A nanobody against a SufE family protein

The starting design was a nanobody of 120 residues, modelled with all three CDR loops and part of its framework against a SufE family protein from Sphingomonadales.

Target sequence: MPLLFSDLADEWDAALDSDDRYRALIEFGRRLPPMDPALKTSATKVPGCSADVWVYPLEDNGLLRFQADSNADITRGVVAAIVSLVDGQTPAAILSTPIEAQLEALGLKRHLSANRTQGVPNMIARVREAAQRLAA

Starting nanobody: QVQLQESGGGLVQPGGSLRLSCAASGSISSFEELGWYRQDPGKGRELVALILGDGLTIYAGSVKGRFTISRDNAKNTVYLEMSSLKPEDTAVYYCNALTDGGGESDNNFWGQGTQVTVSS

Predicted starting complex, target first:
Amino acid sequence: MPLLFSDLADEWDAALDSDDRYRALIEFGRRLPPMDPALKTSATKVPGCSADVWVYPLEDNGLLRFQADSNADITRGVVAAIVSLVDGQTPAAILSTPIEAQLEALGLKRHLSANRTQGVPNMIARVREAAQRLAA
Amino acid sequence: QVQLQESGGGLVQPGGSLRLSCAASGSISSFEELGWYRQDPGKGRELVALILGDGLTIYAGSVKGRFTISRDNAKNTVYLEMSSLKPEDTAVYYCNALTDGGGESDNNFWGQGTQVTVSS
């Protein structure tokens, strides 16, 4: 099943309270494909996150694919949300994607603690850097 | 460094109740997340309940309304009160704790598990 940001947004917008929002995020993160443990290295680890987060970009016929994981369920949901916006896209499409605005429209930072969201800029940077590198 | 030990599992009839306890070897007052997971043989661990540092609780949809997670910081213990138990709740239940590691050594700790069996 492809990981669609709209599925998270639908569940998140339907949530009645914080419990429902956290649960929607956790369930969304469970949909991430398993990441090969060999790819969970210091090179793929995203800095500045309170939990461990890994993101690995892979080029596939001019498109970028992303493997990602986290050792915390809430944080896995956060990185899944970001990956869902950019996975399987051309570098130009990724670079023109308003990732921060999409997360802000959802209200992610408003409803999650700073500890859960402090690494978001570095997660976004990781996917944009991969797109910039492939576009060059 | 933190050791977690679950207790309170056992055999119970459908509709019954159990209380699981998870004793920590040190203070739990500063932990970011404390939780209960469960696992059938050959499957991945499934979230049952979380309690966050600010006291917010989160439940799997299948257990919401039947299970209650709580913590007693003075006793360094996390509890799972289970009621209206169903055969589908049969699993090994694991206690989990996540500290704020900030990229340092291991910050995600697991207990050894306690078996819950719901059978008529």

All structures and binding effects were computed, and none was measured. Numbering is sequential along each chain and follows no antibody scheme. Residues belong to the binder unless marked as the target's.

In CDR2, L52, L56 and I58 gathered around target Y22, with L52 also reaching target I74, while the Y59 backbone hydrogen-bonded to target D19 and R23. From the framework, L47 lay against target I26, Y37 hydrogen-bonded to target D73, and K64 paired with target D19 and D20. In CDR1, E32 and E33 formed salt bridges with target R116. In CDR3, N107 and N108 made hydrogen bonds to the loops carrying target S50 and N71. Each variant was built on the best design so far, called the parent sequence.

The first mutation, L50→F, replaced a CDR2 leucine that grazed target I26 and I74. The model predicted impaired binding, and the parent sequence was kept. The phenylalanine found no lasting contact, which suggests that a rigid ring fits poorly beside these isoleucines.

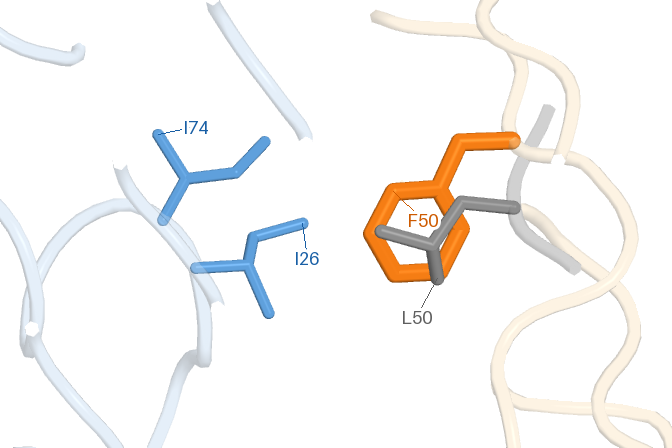
L50→F near target I26 and I74, with the old side chain in gray, the new one in orange and target residues in blue. The close-ups each come from a single predicted structure, whose polar contacts are dashed; the description keeps to bonds found in a majority of the models.

E33→D/G102→D/N107→R altered a partner of target R116, a CDR3 glycine skimming target C49 and S50, and the asparagine bonded to target S50 and N71. Predicted binding was reduced. D33 kept the salt bridge, D102 made no stable contact, and R107 paired with target D52 but lost the bond to target N71 and approached target K45. Repulsion from that lysine may have offset the new pairing.

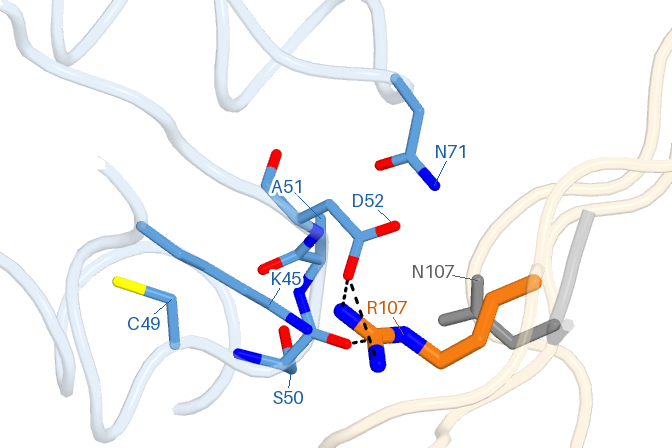
N107→R among target K45, S50, A51, D52 and N71.

L56→W/I58→L/N108→Q changed two residues resting on target Y22 and the asparagine bonded to the backbone of target N71. The computed verdict was much worse binding. The model could no longer place the nanobody reliably, so no new contacts could be read. Crowding of the tyrosine by tryptophan is one possible cause.

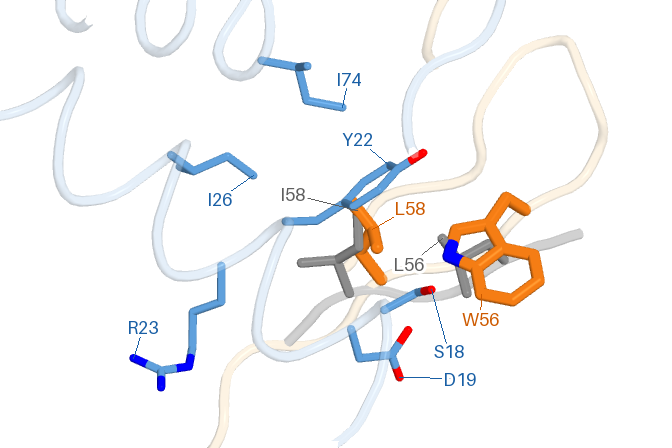
I58→L and L56→W with target S18, D19, Y22 and R23.

G101→D/G102→P replaced two CDR3 glycines in light contact with the target loop at C49 and S50. The modelled interaction benefited, and this variant became the parent sequence. Both new residues still only brushed that loop, while N107 exchanged its hydrogen bond to the target S50 backbone for one to target D52. Glycine is very flexible and proline restricts the backbone, so the pair may have steadied CDR3.

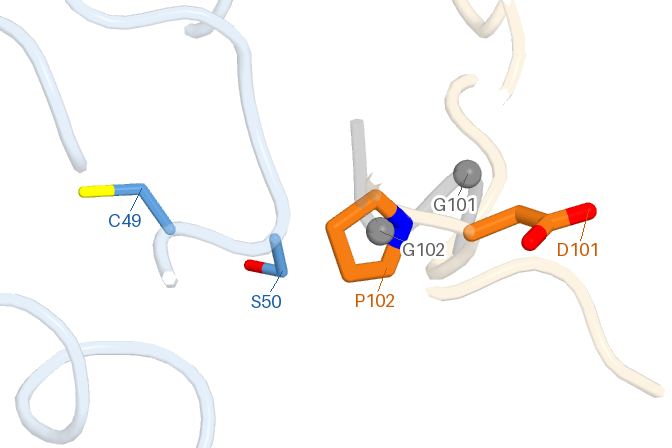
G102→P and G101→D beside target C49 and S50.

L98→N/T99→I/P102→G changed a CDR3 leucine packed against target A72 and two residues at the edge of target S50. The prediction was a large loss. N98 made only glancing contacts, as did I99, while G102 held none and N107 lost its bond to target D52. Removing a nonpolar contact and loosening the loop could both have contributed.

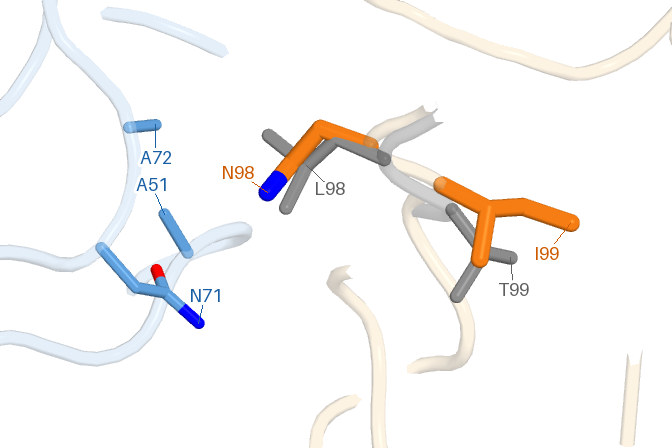
L98→N and T99→I with target A51, N71 and A72.

T99→L, alone, replaced the threonine that brushed target S50. Its computed effect on binding was unfavorable. The leucine had no stable partner, and the bond from N107 to target D52 disappeared again, perhaps through a small shift of the loop in this parent sequence.

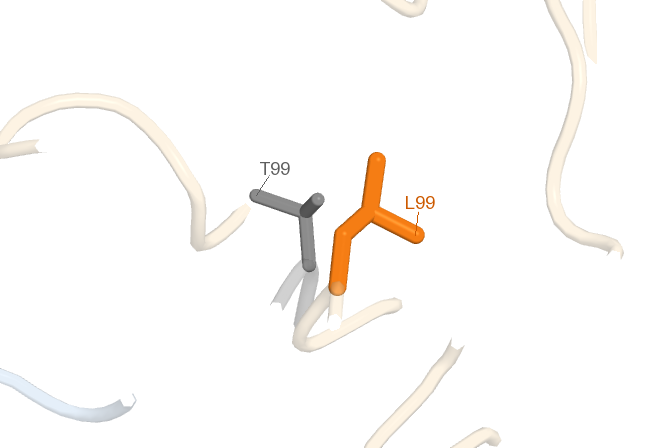
T99→L, with no target residue near enough to be drawn.

L56→G/T57→Y/Y59→F altered the CDR2 leucine on target S18 and Y22, a threonine close to target D19, and the tyrosine whose backbone held target D19 and R23. The model indicated severely impaired binding and gave no dependable arrangement of the complex. Glycine leaves no side chain to cover target Y22, a plausible cause that cannot be separated from the other two mutations.

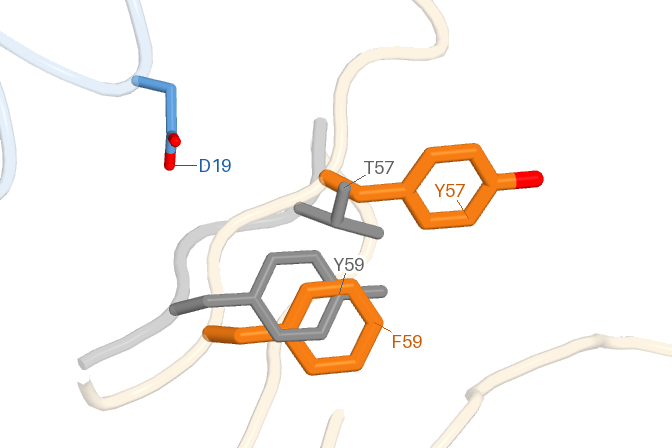
Y59→F and T57→Y near target D19.

L52→R/I58→T/Y59→Q changed the leucine then touching target Y22, I74 and R116, the isoleucine on target Y22, and the same backbone-bonded tyrosine. Expected binding fell sharply, and the nanobody's position became uncertain. The mutations probably made a nonpolar patch too polar, and arginine would also bring positive charge toward target R116.

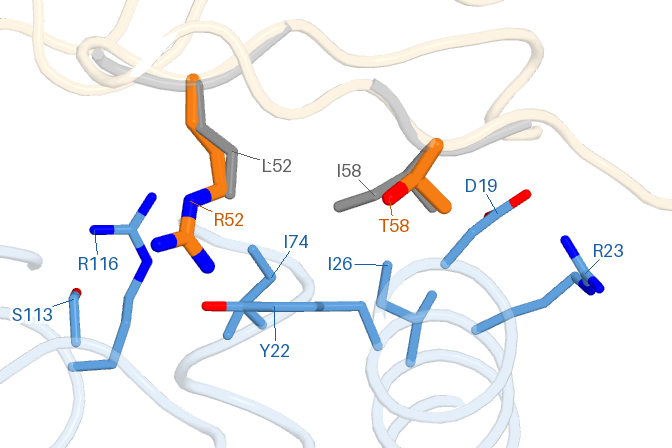
I58→T and L52→R, laid onto the parent's pose, with target Y22, I74 and R116.

N108→V replaced the CDR3 asparagine that hydrogen-bonded to the backbone of target N71. The predicted verdict was improved binding, and the mutation was carried forward. Valine packed against target N71, L98 settled on target A51, and N107 regained its bond to the target S50 backbone. A compact nonpolar group apparently seated the loop better. An exposed hydrogen bond can be worth little, because water competes for it.

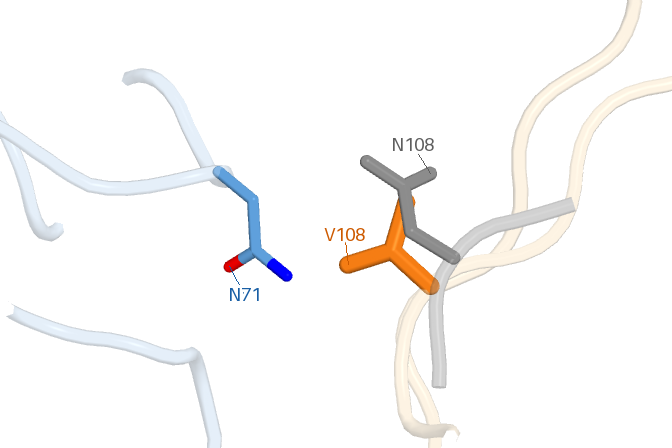
N108→V beside target N71.

L50→Y replaced a leucine that by now rested on target I74. The modelled interaction suffered. Tyrosine kept that contact, but K64 lost its salt bridge to target D20. As with phenylalanine, the likely difficulty was fitting an aromatic ring into a space suited to leucine.

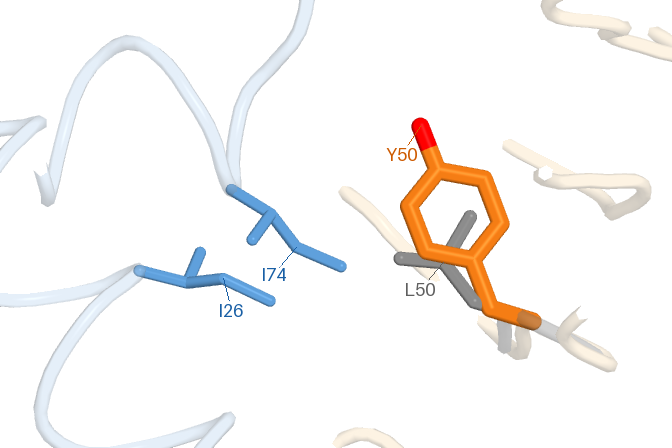
L50→Y with target I26 and I74.

T99→L/E104→P changed two CDR3 residues with only faint contacts, the first to target S50 and the second to target K45 and D52. The prediction was about neutral, and the parent sequence stayed. Neither new residue engaged the target closely. E32 gave up contacts with target N115 and R116 for a hydrogen bond to target S50, while E33 and L98 gained packing, so gains and losses may have cancelled.

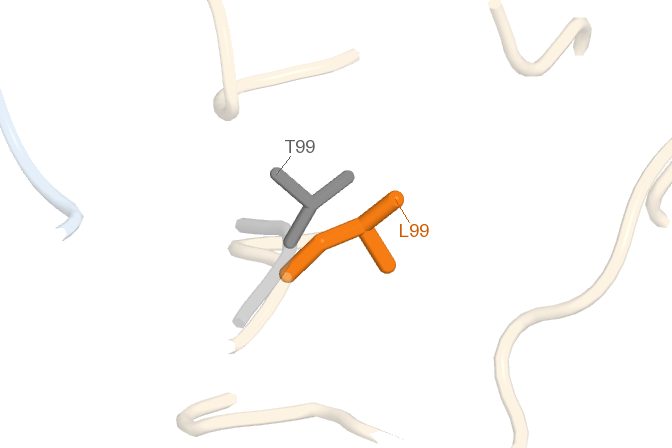
T99→L in this variant, with no target residue within drawing range.

E32→D/I58→T/D101→Y altered the glutamate holding target N115 and R116, the isoleucine on target Y22, and an aspartate grazing target S50. The computed call was strongly unfavorable. D32 retained only the salt bridge, T58 added hydrogen bonds to target D19 while still touching target Y22, and Y101 had no lasting partner. The new bonds may not have repaid the shorter reach at position 32 or the smaller nonpolar surface at 58.

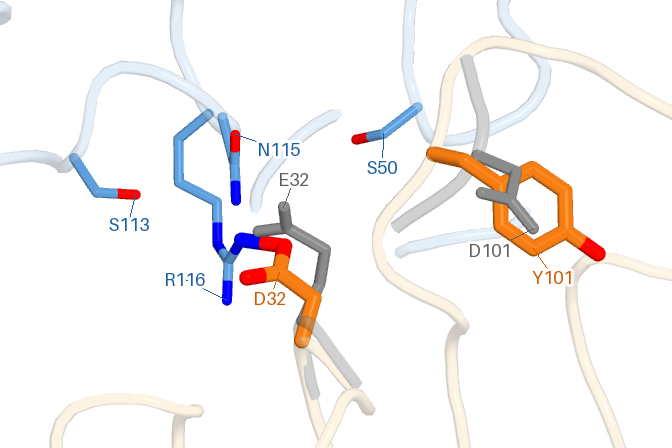
E32→D and D101→Y with target S50, S113, N115 and R116.

E32→R/L56→R/G103→S changed that same glutamate, the leucine on target S18 and Y22, and a CDR3 glycine just reaching target C49. The model predicted greatly impaired binding and could not settle on a complex. Reversing a charge beside target R116 and putting a charge into the nonpolar cluster are both reasonable suspects.

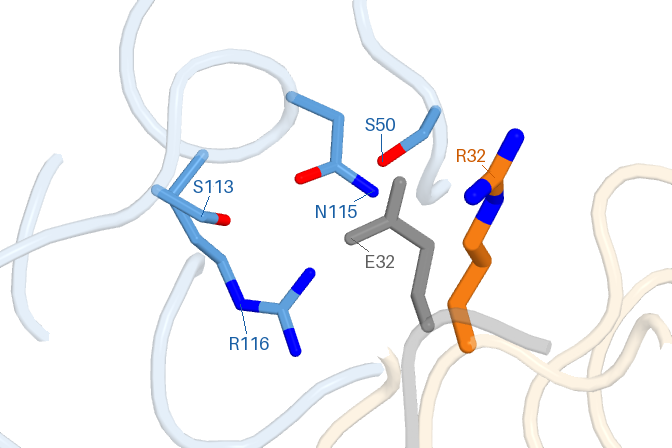
E32→R with target S50, S113, N115 and R116.

T57→K/S105→Y replaced two peripheral residues, one skimming target D19 and the other target K45 and D52. Predicted binding was essentially unchanged, and the mutations were not kept. The new side chains stayed just as peripheral, which may explain the tolerance. Elsewhere E32 lost its salt bridge and N107 its bonds to target D52 and N71, and the contacts do not show why this cost so little.

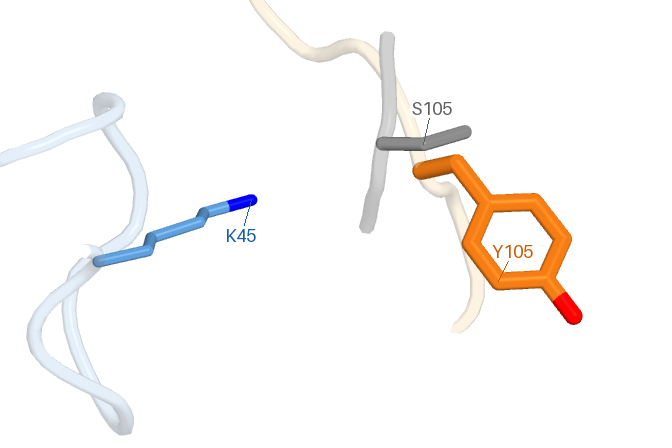
S105→Y near target K45.

L50→A/L52→V/S105→N shortened the two leucines on target I74, the second also on target Y22, and changed the serine near target K45 and D52. The modelled verdict was far worse binding. A50 and N105 had no stable contact, although V52 still reached both its partners. The smaller side chains probably left the nonpolar patch underfilled.

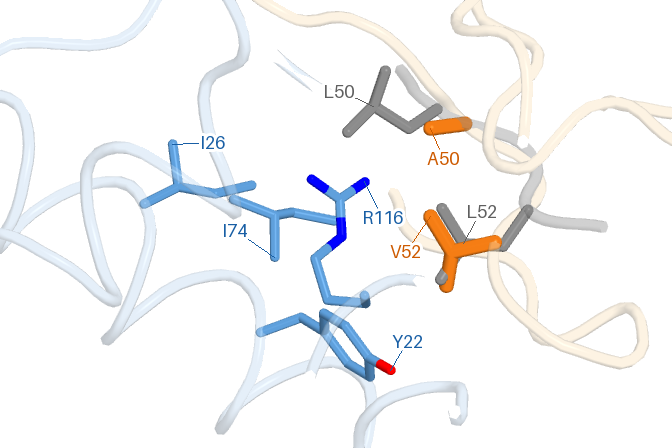
L52→V and L50→A with target Y22, I26, I74 and R116.

Y59→F/L98→K changed the tyrosine bonded through its backbone to target D19 and R23, and the leucine on target A51. The predicted interaction suffered heavily. F59 preserved the backbone bonds and K98 lay against target A72, but E32 lost hold of target N115 and L50 of target I74. A charge beside the target's alanines seems the likelier cause, though neither mutation was tried alone.

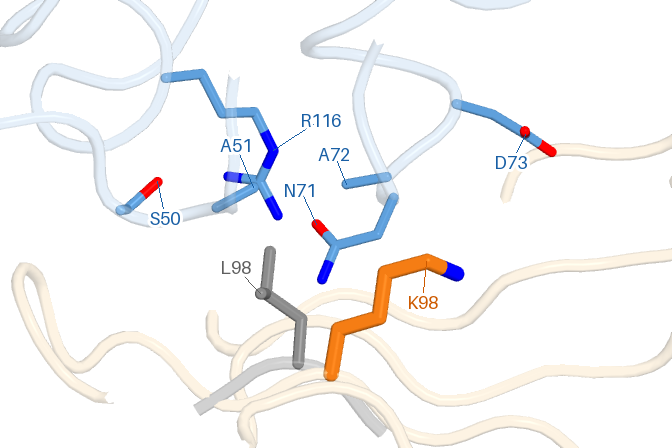
L98→K with target S50, A51, N71, A72 and D73.

L34→M/D54→E/T99→L changed a CDR1 and a CDR2 residue that had no regular target contact, along with the threonine brushing target S50. The prediction was a gain, and the variant became the parent sequence. E54 formed a salt bridge with target R116, plausibly because glutamate reaches one carbon farther than aspartate. E32 lost its own salt bridge to that arginine but packed against it, as did L52. M34 stayed off the interface and L99 remained marginal, yet the credit cannot be assigned to any one mutation.

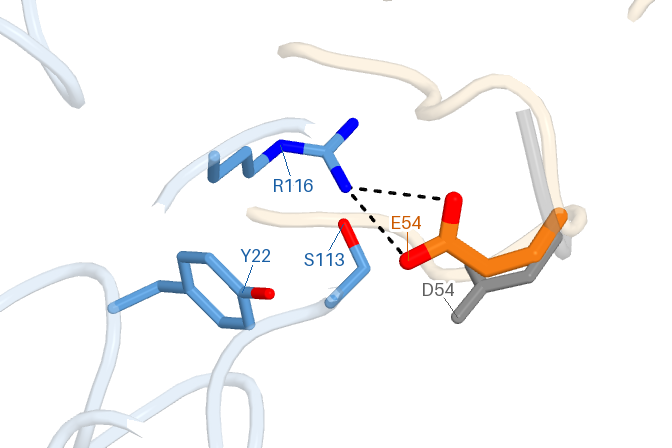
D54→E with target Y22, S113 and R116.

That variant was the best overall. It carried L34→M/D54→E/T99→L/G101→D/G102→P/N108→V, had a confidently modelled interface, and was predicted to bind far better than the starting design.

Final nanobody: QVQLQESGGGLVQPGGSLRLSCAASGSISSFEEMGWYRQDPGKGRELVALILGEGLTIYAGSVKGRFTISRDNAKNTVYLEMSSLKPEDTAVYYCNALLDDPGESDNVFWGQGTQVTVSS

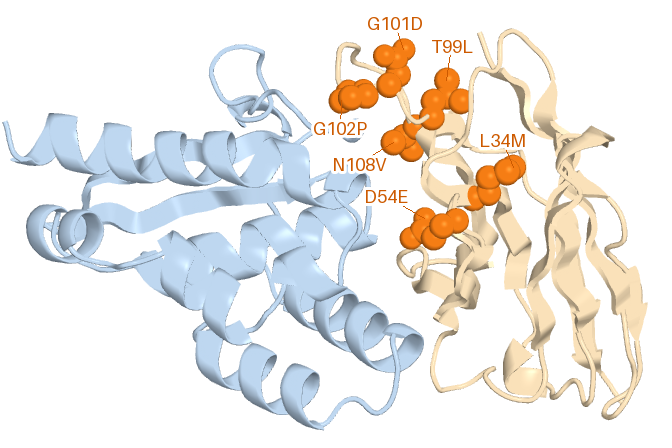
The final complex, with the target in pale blue, the binder in pale orange and side chains that differ from the start as orange spheres.

Against this target, the predictions favor medium-sized aliphatic side chains over target Y22, I26 and I74, supplied by L47, L50, L52, L56 and I58. Polar contacts surround that core, from Y37 to target D73, from the Y59 backbone to target D19 and R23, and from K64 to target D19 and D20, although the framework positions were never varied. Near target R116, the favored design has glutamates at 32 and 54. Along the target loops at C49 to A51 and N71, it has nonpolar L98 and V108, a hydrogen-bonding N107, and D101 with P102 in place of two glycines. Positions 57, 104 and 105 appear more tolerant, while leucine at 99 was unfavorable alone and acceptable in later combinations.

The predictions argue most directly against aromatic rings at position 50. With less certainty, because the mutations came in groups, they also argue against shrinking the CDR2 core or making it polar, placing positive charge near target R116, and putting a polar or charged side chain at position 98.